Designing a minibinder against an HTH merR-type domain-containing protein

A tyrosine juts from one helix of the target, an HTH merR-type domain-containing protein, offering a broad ring to pack against and a hydroxyl for hydrogen bonding. Arginines lie to either side, and a 70-residue, three-helix minibinder is modelled across them. All structures and binding effects described here are computed predictions, not laboratory measurements.

Target: MALMTIGKLSGATAVKVTTIRYYESIGLLDEPQRSASGQRLYAGDSVERLRFIRHARDLGFPVSAVRELISLQVEPGRECVLVDQIARRQLDEVRRRLTQLEALEAELKRMIRACEGGKIGSCSVLAALGQHENCLHEQHDGAEVLAGLPSRGA

Starting binder: NAFKEFIEEFKFIIEQGGIEDVEEAEDLFEELMEMLFEDDDDDEIDEEEMDEFLEFFEEFMEAIKKKKKQ

A model of the two together, with the target as the first chain:
């Protein structure tokens, strides 16, 4: 009923103005009315929709899933089965991301163990990583070369 | 213009075959939007830069859709 500017909408929902315009451009949020001066004016139901979008995005639902959830709100009384299917797809994605993060964790642990077992007492993890890919060292510090791999210049 | 240079770099990277899914592109462009436009004050938004970003997004989405139809 009451119309509000994009700035008031942003303040009411804690969503940045640029993000509101982006959601408008991809159809998650309806196109606003324009005042005589061309200013964007949003209806009051935009607050509820934008809060819903933000909450779902905070939980990690992709935009495509948010789009599906919004379509279900238009028909209250739709089956929880459809919502359950959307949540299960998101759970599968979370599981995939967890697997990737576990692989990264294992790799970082291996790099850290390589430094702890080395004779490079002052070597940082970043320096050890750089030396592993490129065995060139500045002569300023007299750095130790990791055993086993000669420089390619041989 | 730093904004235009940044967009051109992303456009080049994406054109190298980094993103082919409309839904993945929408998530990516939300992240780009939030990164490029960190201004929390609605009165200070650069409308020209925002319009340029949205035009870039539309061109990219059309390219993805065209590739999928083939």
């Amino acid at each position: 009923m009451a119309l509000m500017t994009i700035g008031k909408l942003s303040g009411a929902t804690a969503v940045k103005v640029t993000t509101i315009r982006y959601y408008e451009s991809i159809g998650l949020l309806d196109e606003p009315q324009r005042s005589a001066s061309g200013q964007r004016l949003y209806a009051g139901d935009s607050v509820e929709r934008l809060r819903f979008i933000r909450h779902a995005r905070d939980l990690g639902f992709p935009v495509s899933a948010v789009r599906e959830l919004i379509s279900l709100q238009v028909e209250p009384g739709r089956e929880c089965v459809l919502v359950d299917q959307i949540a299960r797809r998101q759970l599968d994605e979370v599981r995939r991301r967890l697997t990737q993060l576990e692989a990264l964790e294992a790799e970082l642990k291996r790099m850290i163990r390589a430094c702890e077992g080395g004779k490079i007492g002052s070597c940082s993890v970043l320096a050890a990583l750089g030396q592993h890919e490129n065995c060139l060292h500045e002569q300023h510090d007299g750095a130790e070369v990791l055993a086993g791999l000669p420089s390619r210049g041989a | 213009n730093a904004f235009k240079e940044f967009i051109e770099e992303f456009k080049f990277i994406i054109e190298q075959g980094g993103i082919e899914d409309v839904e993945e592109a929408e998530d990516l462009f939300e992240e780009l939007m939030e990164m490029l436009f960190e201004d929390d004050d609605d009165d200070e938004i650069d409308e020209e830069e925002m319009d340029e970003f949205l035009e870039f997004f539309e061109e990219f989405m059309e390219a993805i859709k065209k590739k999928k139809k083939q």

That tyrosine is the target's Y22, and the binder surrounds it with E26, F29, E30, M33 and F57. Binder acids pair with target R21, R57 and R67, while the loop after helix 2 rests on target V17 and T18. Each mutant is made from the working design, the best so far, and compared with it.

1. Q: Binder G17 in helix 1 has no steady target contact, and E47 in helix 3 forms a salt bridge with target R21. Would G17N+E47S be a gain or a loss for binding? A: A predicted loss. The mutant finds no reliable placement on the target. Serine gives up the charge pairing, and asparagine may fit poorly where glycine sat, so either swap could be responsible.

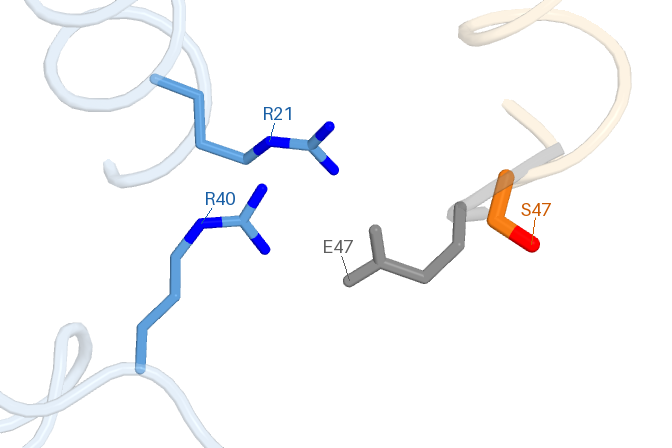
E47S overlaid on the working design's pose, with the old side chain gray, the new one orange and target R21 and R40 blue. Dashes in these pictures mark polar contacts in a single prediction; the text counts only contacts that most of the models share.

2. Q: Binder E34 in helix 2 grazes target K16 and T19, and E58 in helix 3 has no steady partner. If the budget covers only mutants that improve binding, does E34H+E58H qualify? A: It qualifies; predicted binding goes up, and both swaps enter the working design. H34 hydrogen-bonds to target T19, and H58 brushes target S25. Histidine's ring nitrogens suit a threonine hydroxyl, so the new bond may contribute, though neither swap is tested alone.

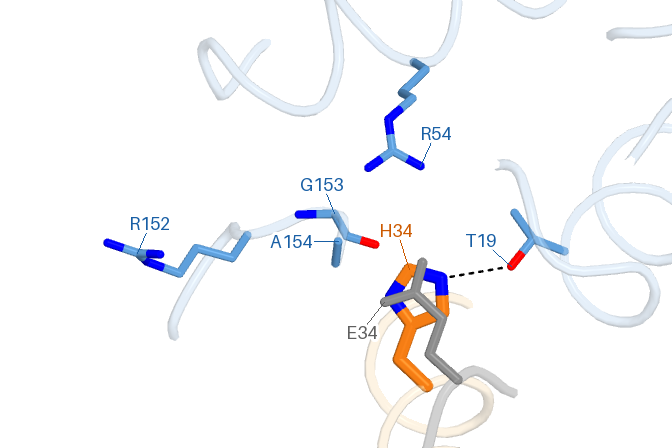
E34H with target T19 and R54.

3. Q: In binder helix 2, E26 pairs with target R67 and touches V63 and Y22. Binder E30 pairs with target R57, lies against Y22 and Y23, and hydrogen-bonds to Y23. Does E26L+E30V help or hurt? A: It hurts badly in the prediction, and no convincing complex forms. Hydrocarbon side chains supply neither charge nor hydrogen bonds, which probably leaves both arginines poorly served.

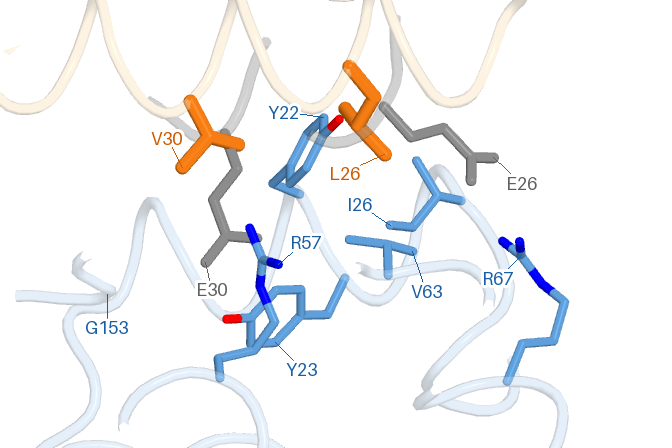
E26L+E30V overlaid on the working design's pose, with target Y22, Y23, R57 and R67.

4. Q: Binder E30 links target Y23 and R57, while F37 in the binder's loop leans on target T18. Which binds more tightly, E30D+F37Y or the working design? A: The working design, by a wide predicted margin. The mutant's placement is uncertain. Aspartate keeps the charge but is one carbon shorter, so reach may matter, although F37Y could share the blame.

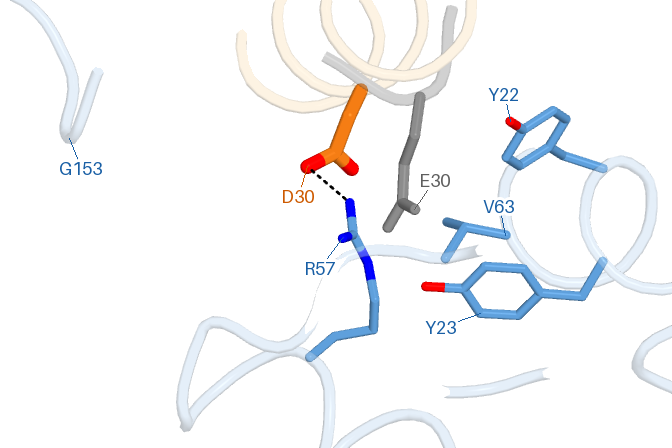
E30D with target Y22, Y23 and R57.

5. Q: Start again from binder E30, beside the target's tyrosines and R57, and binder F37, on target T18. Does E30W+F37L lose affinity? A: Yes, a great deal of predicted affinity is lost. No dependable binding geometry emerges. A bulky, neutral tryptophan plausibly crowds the tyrosines while abandoning the arginine, and leucine may cover T18 less well.

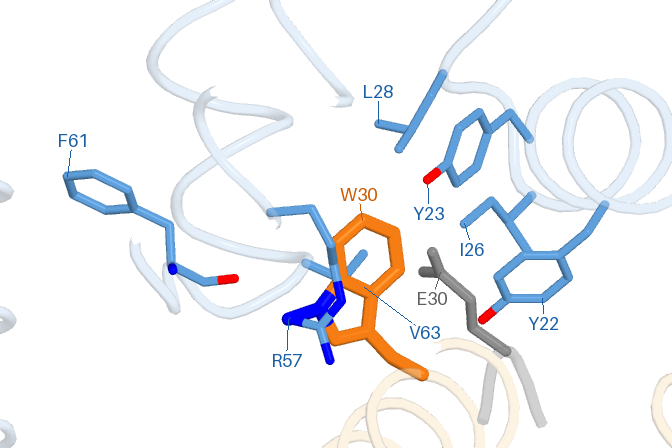
E30W among target Y22, Y23, R57 and F61.

6. Q: Binder E31 in helix 2 only skims target S151, and binder F37 rests on target T18. Imagine a mutant differing only by E31V+F37Y: how would its affinity compare? A: Its computed affinity is lower than the working design's. V31 has no lasting contact, Y37 still covers T18, and binder D42 gains contacts with target S10 and V17. These contacts do not explain the drop, though valine's poor fit to helices might. Since Y37 permits a defined complex here, E30D looks the likelier cause of mutant 4's larger loss.

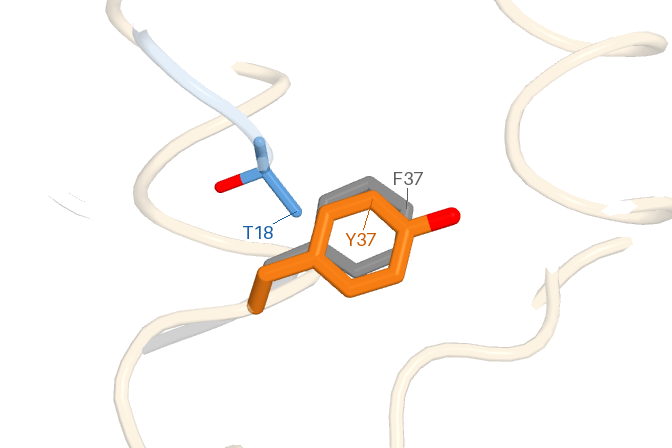
F37Y with target T18.

7. Q: Binder H34 hydrogen-bonds to target T19, and L54 in helix 3 sits against target Y22 and S25. Would H34L+L54W be a gain or a loss? A: A large predicted loss, with no trustworthy pose to inspect. Leucine cannot keep the hydrogen bond, and tryptophan may be too big for the space beside Y22. The two effects cannot be separated.

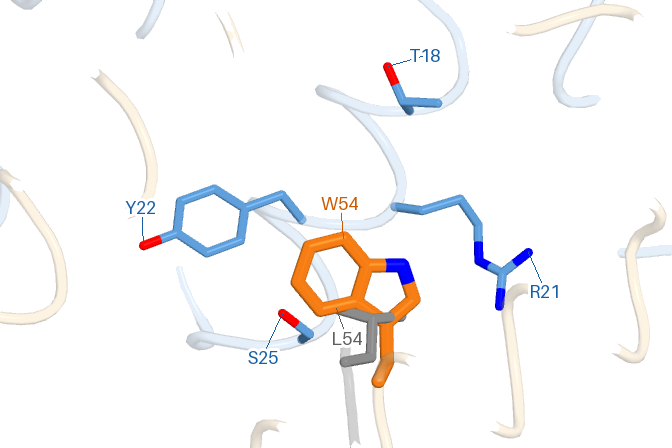
L54W with target R21, Y22 and S25.

8. Q: Binder A2 in helix 1 makes no regular contact, while E30 engages target Y22, Y23 and R57. With room only for improvements, does A2Y+E30G earn a place? A: It does not; modelled binding falls steeply, and the binder has no settled position. Glycine removes the whole side chain and tends to loosen helices, making E30G the more natural suspect.

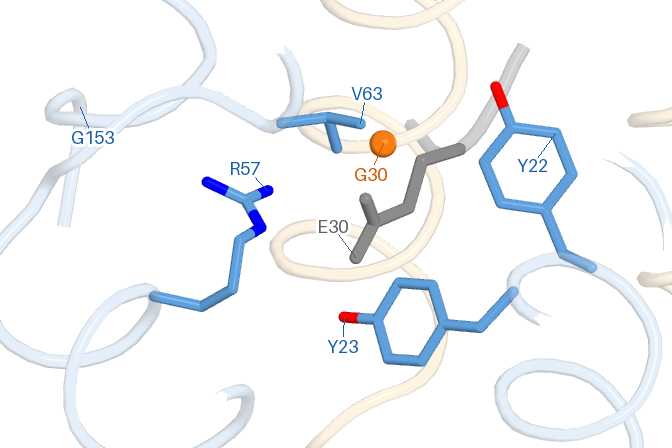
E30G with target Y22, Y23 and R57.

9. Q: Binder F37 touches target T18, and M50 in helix 3 touches target T18 and R21. Does F37S+M50L help or hurt? A: It is predicted to hurt. S37 hydrogen-bonds to T18 and meets target K16, and L50 keeps methionine's partners. Among several other shifts, binder I45 leaves T18 and binder M33 gains a backbone bond to it. Perhaps the new polar contacts fail to repay the lost aromatic packing, but M50L may also cost something.

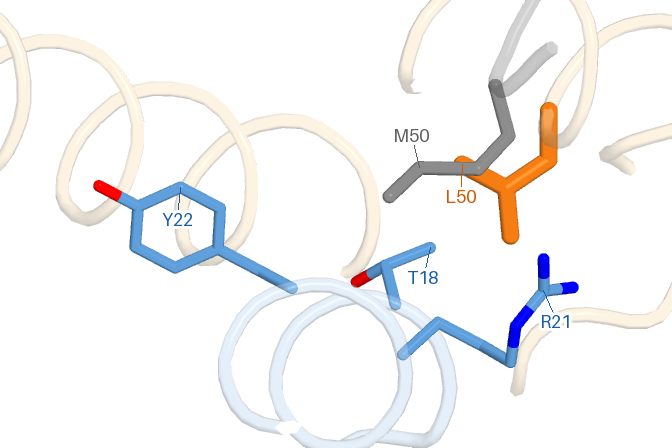
M50L with target T18, R21 and Y22.

10. Q: Binder E23 in helix 2 lies against target S64, and E38 in the loop bonds through its backbone to target K16. Compare E23N+E38P with the working design: which binds more tightly? A: The mutant is predicted to, and both swaps are carried forward. N23 stays on S64, P38 only grazes K16, and binder E47 trades target R21 for R34 and R40. Proline may steady the loop, or shedding two acids may ease repulsion within this very acidic binder. The contacts do not settle the cause.

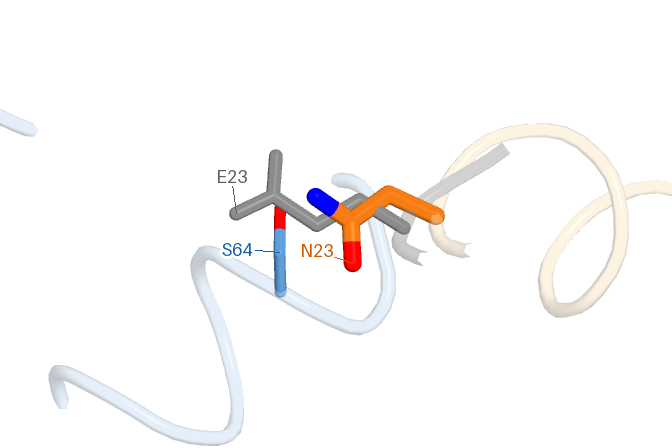
E23N with target S64.

11. Q: Binder E30 still holds target Y22, Y23 and R57, while D42 in the loop brushes target V17. Does E30H+D42E lose affinity? A: Yes, computed affinity drops sharply, and the complex is no longer well defined. Histidine can hydrogen-bond but lacks the negative charge that suits R57, which probably matters more than lengthening a peripheral acid.

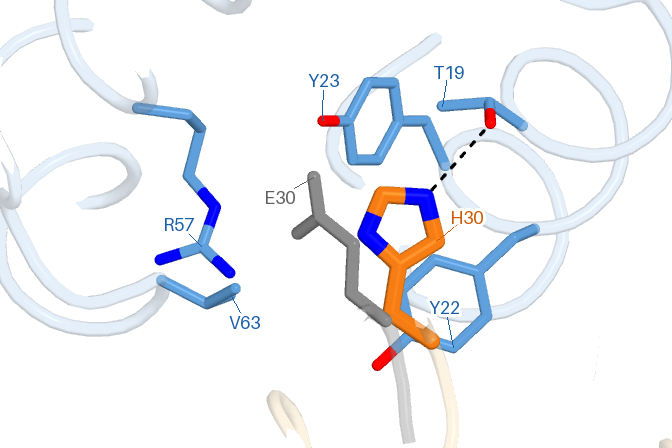
E30H with target Y22, Y23 and R57.

12. Q: Binder F37 now bonds through its backbone to target K16, and binder E30 keeps its tyrosine and arginine partners. Imagine E30D+F37Y on this newer working design: how would affinity compare? A: It is expected to be far lower, again without a credible pose. The swaps adopted since mutant 4 do not rescue this pair, consistent with aspartate being too short to serve both target Y23 and R57.

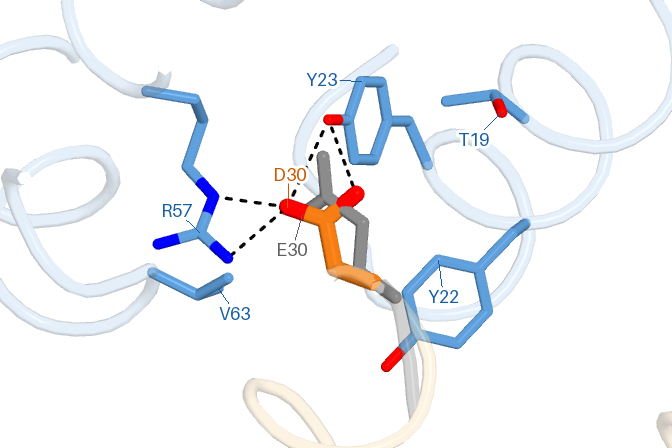
E30D with target T19, Y22, Y23 and R57.

13. Q: Binder E26 pairs with target R67, touches V63 and bonds through its backbone to Y22. Binder F57 in helix 3 also meets Y22. Is E26T+F57Y a gain or a loss? A: A large modelled loss. T26 keeps the Y22 and V63 contacts but not the salt bridge, Y57 adds a hydrogen bond to Y22, and binder E47 lets go of target R34. Losing the R67 pairing is a likely cause, although the added hydroxyl may carry its own burial cost.

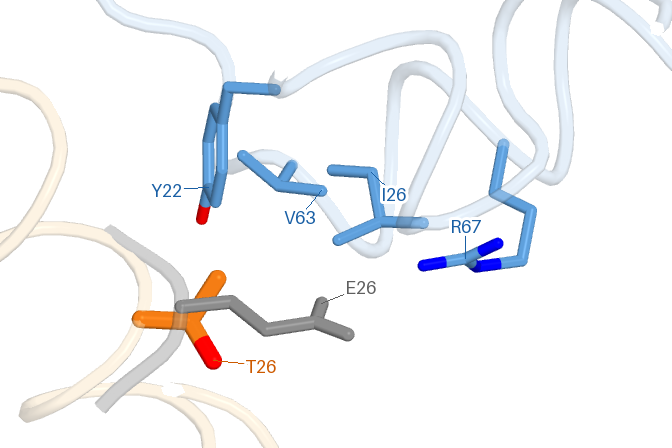
E26T with target Y22, V63 and R67.

14. Q: Binder M33 in helix 2 rests on target T18 and Y22, and binder D42 skims target V17. If only improved binding is worth paying for, does M33L+D42E qualify? A: It does; predicted binding rises, and this becomes the working design. L33 reaches target T19 as well as T18 and Y22, while E42 lightly touches target G7 and V17. Binder F53 joins the packing on Y22, and binder E47 returns from target R34 and R40 to R21. Branched, less flexible leucine may fit this surface more snugly, though D42E could contribute.

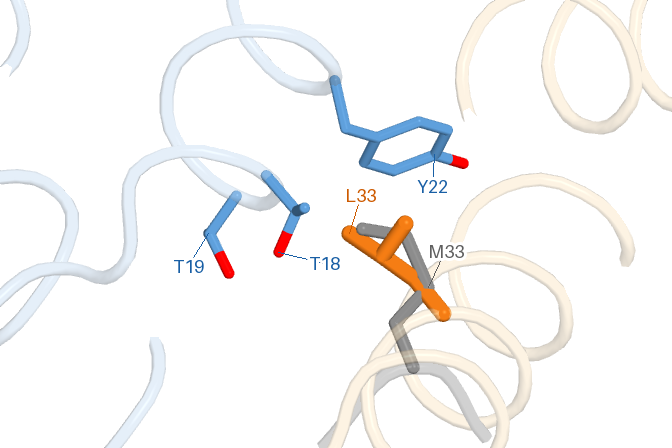
M33L with target T18, T19 and Y22.

15. Q: Neither binder G17 in helix 1 nor K69 in helix 3 touches the target consistently. Does G17N+K69A help or hurt? A: It hurts predicted binding. Neither new residue finds a steady partner, yet binder L33 loses target T18 and T19, and binder F37 loses T18, despite new contacts along helix 3. The effect seems indirect. Both mutants carrying G17N fare worse, which casts suspicion on it without isolating it.

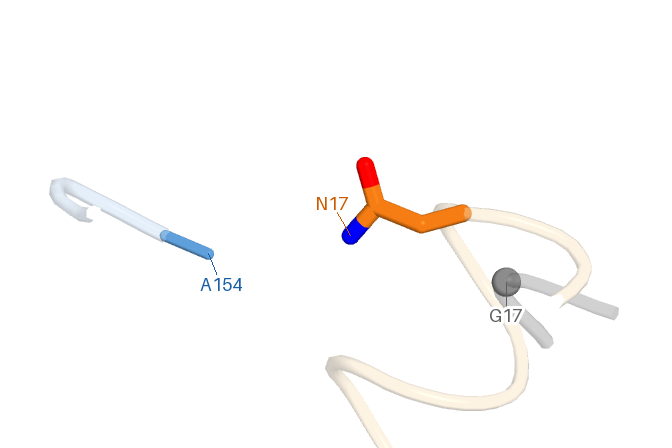
G17N with target A154.

16. Q: Binder E26 forms its salt bridge with target R67, and binder H58 just reaches target S25. Which binds more tightly, E26K+H58S or the working design? A: The working design, by far, according to the prediction. K26 keeps the backbone bond to target Y22 and lies against I26 and V63, but brings a positive charge close to R67. S58 has no steady contact. Repulsion replacing attraction is the likeliest explanation.

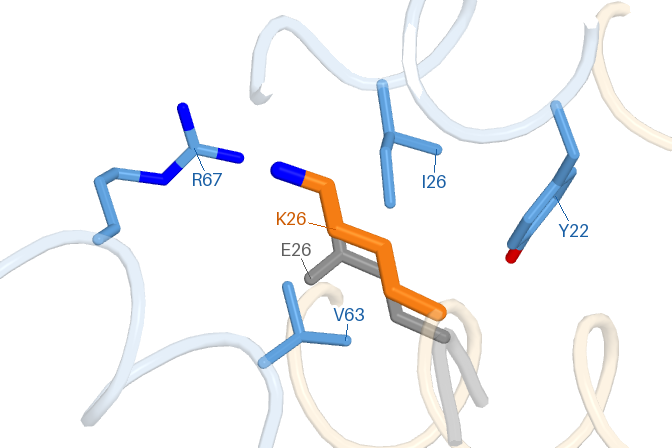
E26K with target Y22, I26, V63 and R67.

The best design overall is mutant 14, which carries E23N+M33L+E34H+E38P+D42E+E58H. It is predicted to bind far better than the starting binder, with moderate confidence in the modelled interface.

Final binder: NAFKEFIEEFKFIIEQGGIEDVNEAEDLFEELLHMLFPDDDEDEIDEEEMDEFLEFFHEFMEAIKKKKKQ

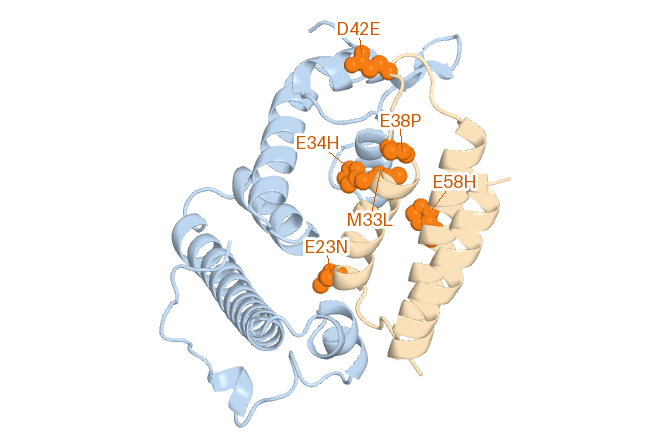
The whole final complex, with the target pale blue, the binder pale orange and side chains that differ from the start as orange spheres.

So what does this target want? The predictions favor a helix that presents acids to its arginines: binder E26 to target R67, and binder D27 and E30 to target R57. Glutamate seems especially suited to position 30, where it also hydrogen-bonds to target Y23. Every mutant replacing E26 or E30 fares far worse, although each carries a second swap. On helix 3, binder E47 and D51 supply acids for target R21.

The predictions also favor close hydrophobic packing around target Y22, from binder F29, L33, F53 and F57, and over target T18, from binder L33, F37, I45 and M50. At the rim, they accept binder histidine at 34 beside target T19, asparagine at 23 beside target S64, and proline at 38 beside target K16, each adopted as half of a pair.

They argue against neutral, shortened or positive side chains at binder positions 26 and 30 and, more tentatively, against replacing F37 or putting a bulky ring at 54. Even binder G17, with no steady target contact, seems best left alone.